Biochemist: The target is lectin BRA-3, from the barnacle Amphibalanus amphitrite. Its site is mostly loops, with aromatic side chains and many acidic ones. The binder is an 84-residue minibinder.

Target: MEQETRVPLVQLGRRQPPWFDRELRAALREKEAAHRRMKKARTADNNELFREKRRGFKHGSTVSCACPGGFSRCAGRCLIRPPQELGFTEAKAACVSLGAHLAVPRSAEENQCVLTMAAGVDVWIGLSEHGEDGVFVAEDGGEPMTTVDIPFWGAGEPNNRSTVNCMQIWQNAWDDTDCDWPQKFMCQLRLWNRPDCA

Starting binder: MSEELLKKPPKNGKGTPEEIKLYKKVRRKLVKEFLEEFKEVLGDLFDKEKNPEIYEKLKEWIRESTLEEIRENIEYLRKLKEKQ

Structural biologist: All structures and outcomes here are computed, and none has been confirmed by experiment. Each mutant is compared with the working design, the best so far.

Biochemist: Binder Lys32, in helix 2, rests against target Asp180. Does lysine 32 to histidine do anything to binding?

Structural biologist: Yes, it is predicted to weaken it greatly, and no reliable complex emerges. Shorter and mostly uncharged, histidine probably suits that acidic spot less well.

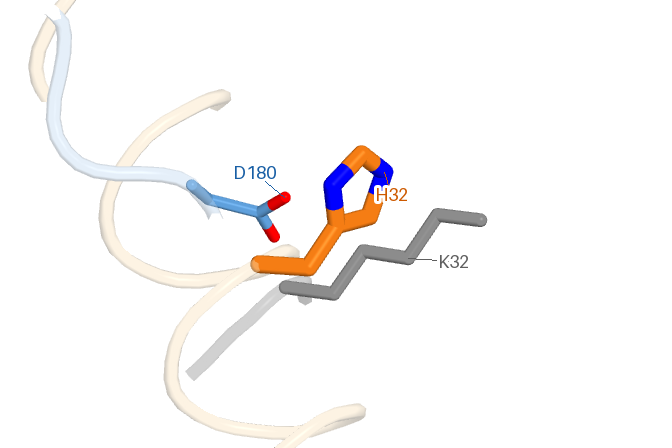
Lysine 32 to histidine beside target Asp180, with the old side chain gray, the new one orange and target residues blue. Only one of the repeated predictions is pictured each time, with dashes for its possible hydrogen bonds; a bond that most other predictions lack is treated as absent in the text.

Biochemist: Binder Pro9, in a loop, contacts target Arg161. Does proline 9 to alanine improve binding, or is it a liability?

Structural biologist: It's a predicted liability. Alanine makes no lasting contact, perhaps because proline's ring supplies both surface and loop stiffness.

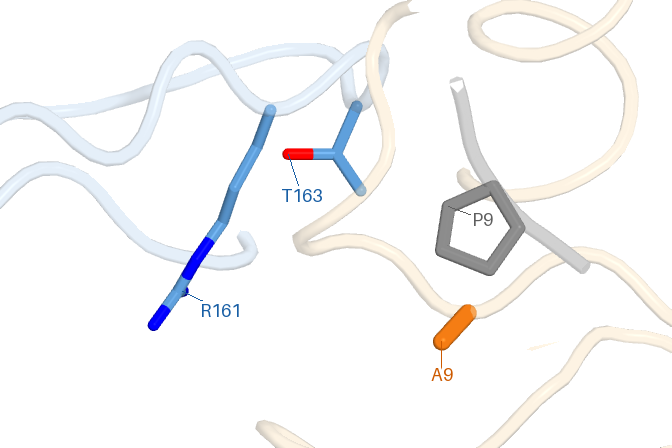
Proline 9 to alanine, with target Arg161 and Thr163.

Biochemist: Binder Tyr23, in helix 2, lies against target Thr163. Would tyrosine 23 to isoleucine damage the interface?

Structural biologist: Yes, predicted binding suffers badly, and the binder's placement becomes uncertain. Isoleucine may lack the reach and flat face to cover that target loop.

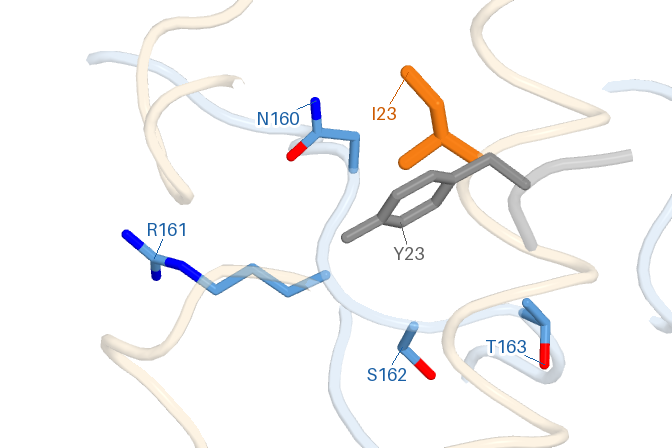
Tyrosine 23 to isoleucine, with target residues Asn160 through Thr163.

Biochemist: Binder Lys59, in helix 3, pairs with target Asp122, hydrogen-bonds to Gln168 and Gln183, and lies against Trp181. What does lysine 59 to threonine do?

Structural biologist: It sharply weakens predicted binding, leaving no trustworthy pose. Threonine is probably too short for that network, and it has no charge.

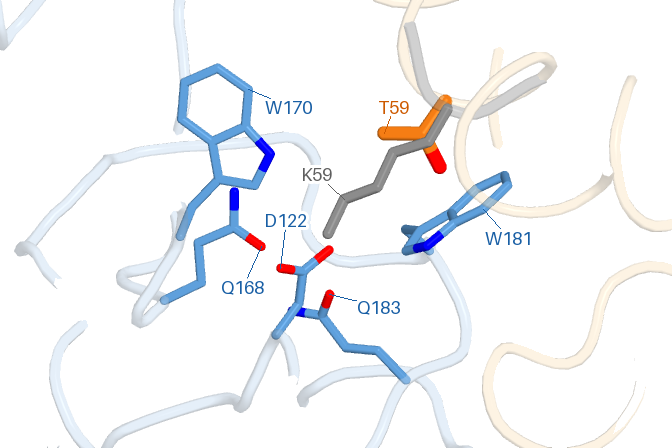
Lysine 59 to threonine, overlaid on the earlier pose, with target Asp122, Gln168, Trp181 and Gln183.

Biochemist: Binder Arg28, in helix 2, hydrogen-bonds to target Thr89, touches Cys179 and forms a salt bridge with Asp180. Does arginine 28 to lysine make a better or worse binder?

Structural biologist: A far worse one in the prediction, with no settled pose. The charge survives, so arginine's broad, forked tip likely matters for engaging those partners together.

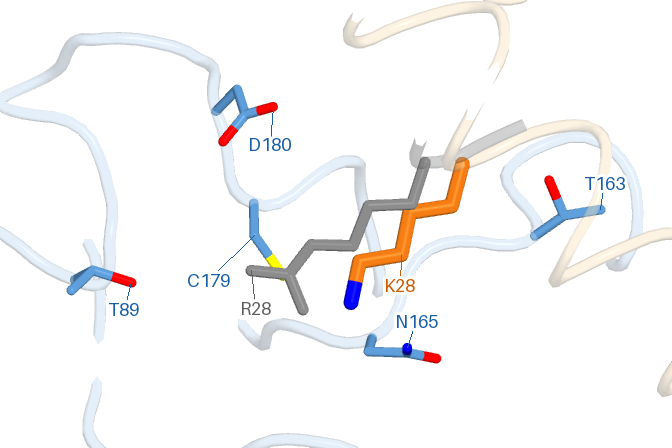
Arginine 28 to lysine, with target Thr89, Cys179 and Asp180.

Biochemist: Binder Lys24, in helix 2, forms salt bridges with target Glu129 and Asp133 and touches Thr163. Does lysine 24 to arginine affect binding?

Structural biologist: Yes, predicted binding drops steeply, and the docking is unreliable. Positive charge seems insufficient, and the bulkier tip may fit poorly.

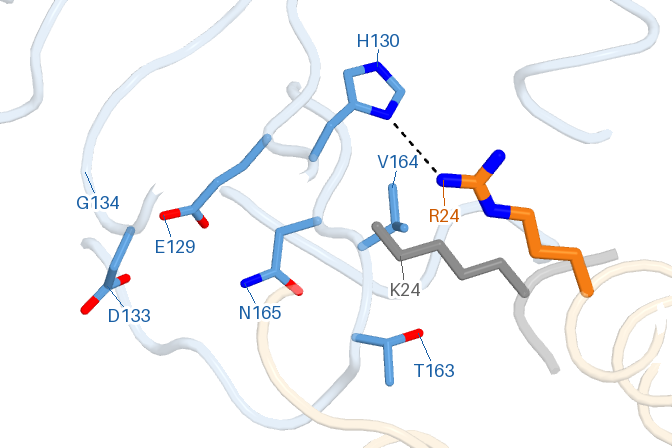
Lysine 24 to arginine, with target Glu129, Asp133 and Thr163.

Biochemist: Binder Glu69, in helix 4, only grazes target Val10. Is glutamate 69 to glycine a help or a liability?

Structural biologist: A severe predicted liability, with no dependable complex. So faint a contact doesn't explain that, though glycine may loosen the helix.

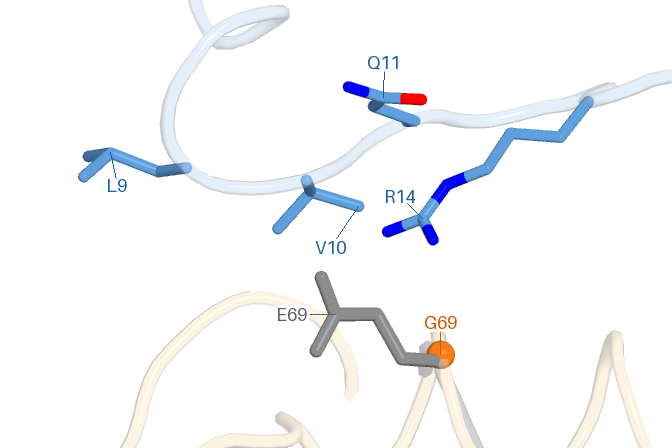
Glutamate 69 to glycine, overlaid on the earlier pose, with target Val10 and Arg14.

Biochemist: Its neighbor, binder Glu68, also just brushes target Val10. Would glutamate 68 to phenylalanine harm the interface?

Structural biologist: Yes, binding is expected to suffer greatly, and the pose is left in doubt. The contacts offer no explanation.

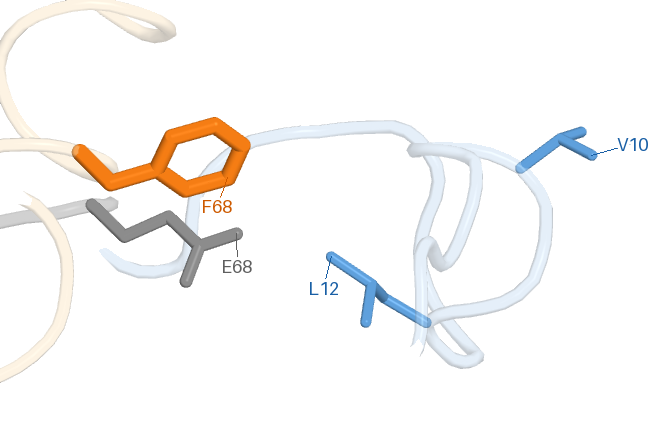
Glutamate 68 to phenylalanine, with target Val10 and Leu12.

Biochemist: Binder Arg27, in helix 2, forms a salt bridge with target Asp178. What does arginine 27 to glutamate do?

Structural biologist: It weakens predicted binding drastically, and no convincing pose remains. Reversing the charge presumably turns attraction into repulsion.

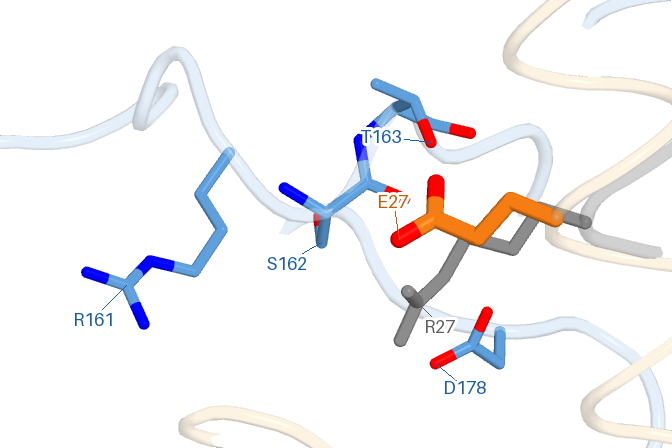
Arginine 27 to glutamate, overlaid on the earlier pose, with target Thr163 and Asp178.

Biochemist: Binder Tyr76, in helix 4, sits against target Pro17 and Phe20. Is the binder better or worse with tyrosine 76 to leucine?

Structural biologist: Worse, by prediction. Leucine touches target Trp19 and Phe20 but leaves Pro17, and binder Asn73 loses its hydrogen bond to Trp19. Although other contacts form nearby, an aromatic ring probably fits this patch better.

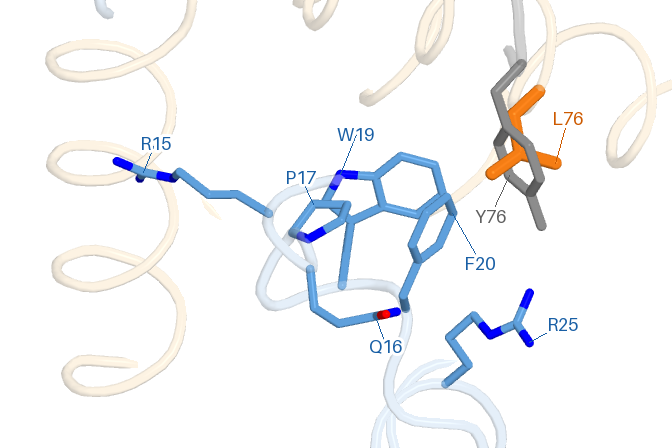
Tyrosine 76 to leucine, with target Pro17, Trp19 and Phe20.

Biochemist: Binder Asp47, in the loop between helices 2 and 3, sits near the like-charged target Glu85. Does aspartate 47 to tyrosine change binding?

Structural biologist: Yes, it is predicted to strengthen it, and this mutant becomes the working design. Tyrosine lies against target Glu85 and Pro182, likely replacing repulsion with packing. The pose shifts: binder Glu49 gains a backbone hydrogen bond to Glu85, despite their like charges, while some binder phenylalanine contacts with target Trp19 and Trp181 disappear.

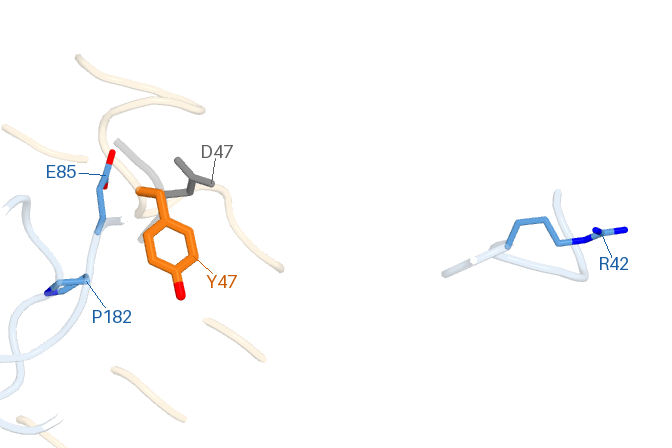
Aspartate 47 to tyrosine, with target Glu85 and Pro182.

Biochemist: With Tyr47 in place, binder Lys32 still touches target Asp180. Is lysine 32 to histidine a gain or a liability here?

Structural biologist: A predicted liability. Histidine keeps that contact, but binder Arg28 loses its salt bridge to Asp180, and binder Glu64 its backbone hydrogen bond to target Arg15. The cost may therefore be partly indirect.

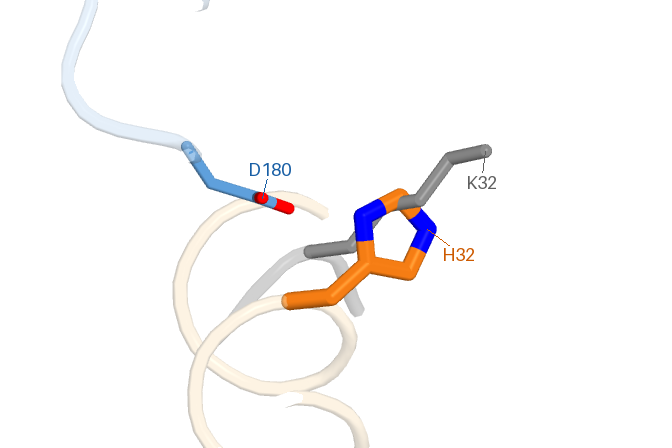
Lysine 32 to histidine in the Tyr47 design, with target Asp180.

Biochemist: Binder Lys24 still pairs with target Glu129 and Asp133 and touches Thr163. Would lysine 24 to glutamate damage the interface?

Structural biologist: Yes, predicted binding suffers heavily, with no credible pose. Glutamate would face acids. Since arginine also fares badly, lysine's shape and charge both seem to count.

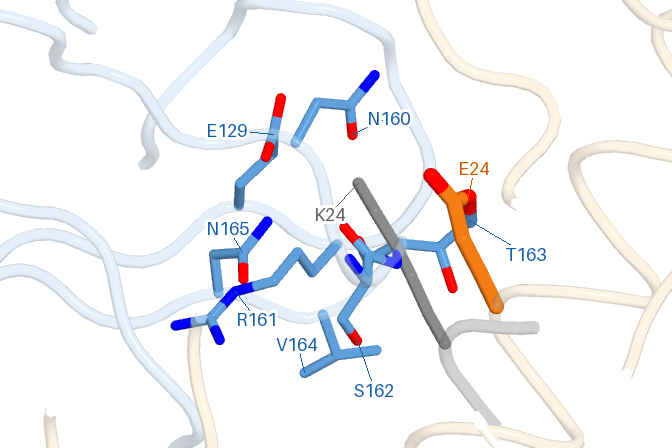
Lysine 24 to glutamate, with target Glu129 and Thr163.

Biochemist: Binder Lys57, in helix 3, now touches target Trp19 and pairs with Glu23. What does lysine 57 to arginine do?

Structural biologist: It strengthens predicted binding and joins Tyr47 in the working design. Arginine stays against target Trp19 but switches its salt bridge to Asp21. Its flat, charged tip may suit an aromatic ring beside an acid. Binder Phe38 also regains Trp19, though binder Leu45 leaves target Ala27.

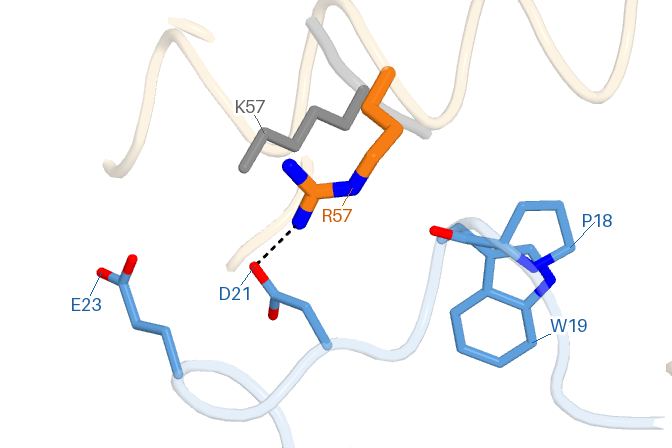
Lysine 57 to arginine, with target Trp19, Asp21 and Glu23.

Biochemist: Binder Tyr47 lies against target Glu85 and Pro182. With Arg57 present, does tyrosine 47 to aspartate make a better or worse binder?

Structural biologist: A much worse one, as modelled, with no reliable placement. Arg57 apparently cannot compensate for losing the ring and restoring an acid near target Glu85.

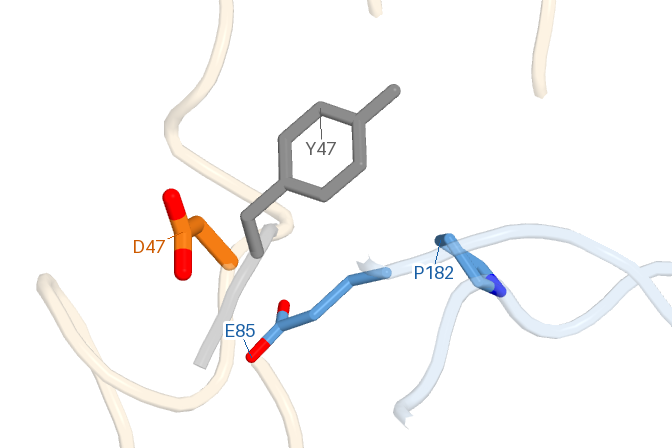
Tyrosine 47 to aspartate, with target Glu85 and Pro182.

Biochemist: Binder Lys32 still meets target Asp180. In the design with Tyr47 and Arg57, does lysine 32 to histidine affect binding?

Structural biologist: Yes, it is predicted to weaken it greatly. Histidine touches and even hydrogen-bonds to Asp180, but binder Arg28 again loses its salt bridge there. Binder Lys48 takes over target Asp122 from Lys59, and binder Tyr55 loses its hydrogen bond to target Trp181. The new bond seemingly cannot offset the disturbance.

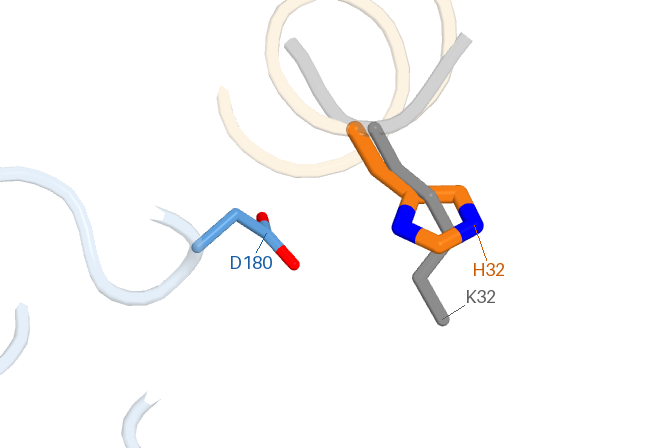
Lysine 32 to histidine in the Tyr47 and Arg57 design, with target Asp180.

Biochemist: Binder Lys11, in a loop, makes only glancing contact with target Asn160. Is lysine 11 to proline an improvement or a liability?

Structural biologist: A predicted liability. Proline settles against target Thr163 and binder Tyr76 picks up target Trp19, but binder Arg63 loses its salt bridge to target Glu157. That loss may outweigh the added packing.

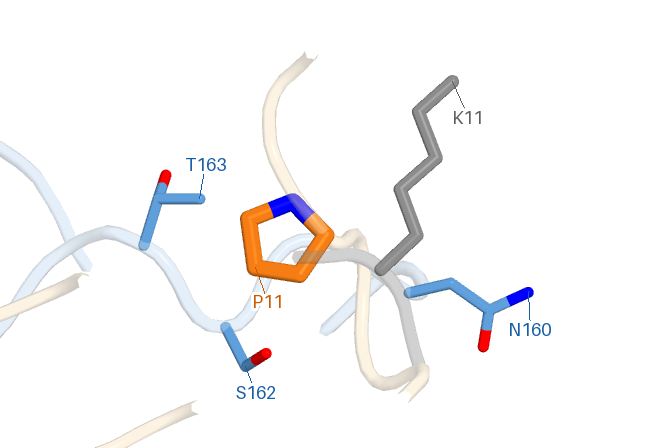
Lysine 11 to proline, with target Asn160, Ser162 and Thr163.

Biochemist: Which design comes out best overall?

Structural biologist: The one carrying aspartate 47 to tyrosine and lysine 57 to arginine. It is predicted to bind far better than the start, with a confidently modelled interface.

Final binder: MSEELLKKPPKNGKGTPEEIKLYKKVRRKLVKEFLEEFKEVLGDLFYKEKNPEIYERLKEWIRESTLEEIRENIEYLRKLKEKQ

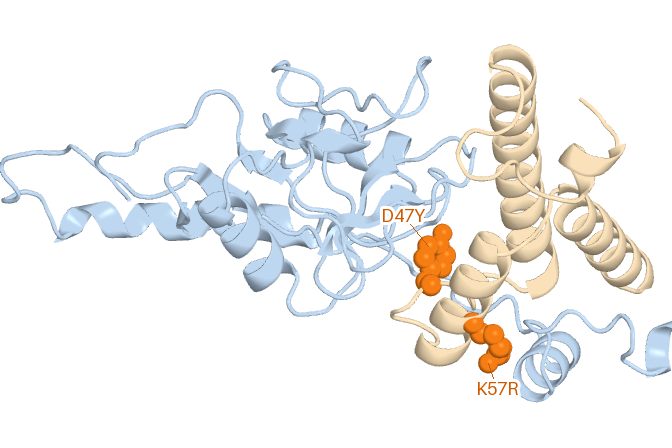
The final complex, with the target pale blue, the binder pale orange and side chains that differ from the start as orange spheres.

Biochemist: So what does this target want from a binder?

Structural biologist: The predictions favor particular basic side chains facing its acids: binder Lys24 at target Glu129 and Asp133, Arg27 at Asp178, Arg28 and Lys32 at Asp180, Arg57 at Asp21, and Lys59 at Asp122. Lysine and arginine are not interchangeable at 24, 28 or 57.

They also favor rings against its loops: binder Pro9 near target Arg161, Tyr23 on Thr163, Tyr47 on Glu85 and Pro182, and Tyr76 on Pro17 and Phe20. Binder Phe34, Leu35, Phe38, Leu58, Trp61 and Ile62 bury target Trp19 and Trp181 in the model, though no mutant tests them.

They argue against acids at binder positions 24, 27 and 47, histidine at 32, threonine at 59, and aliphatic replacements for Tyr23 or Tyr76. Even at the interface's edge, they disfavor proline at 11, phenylalanine at 68 and glycine at 69.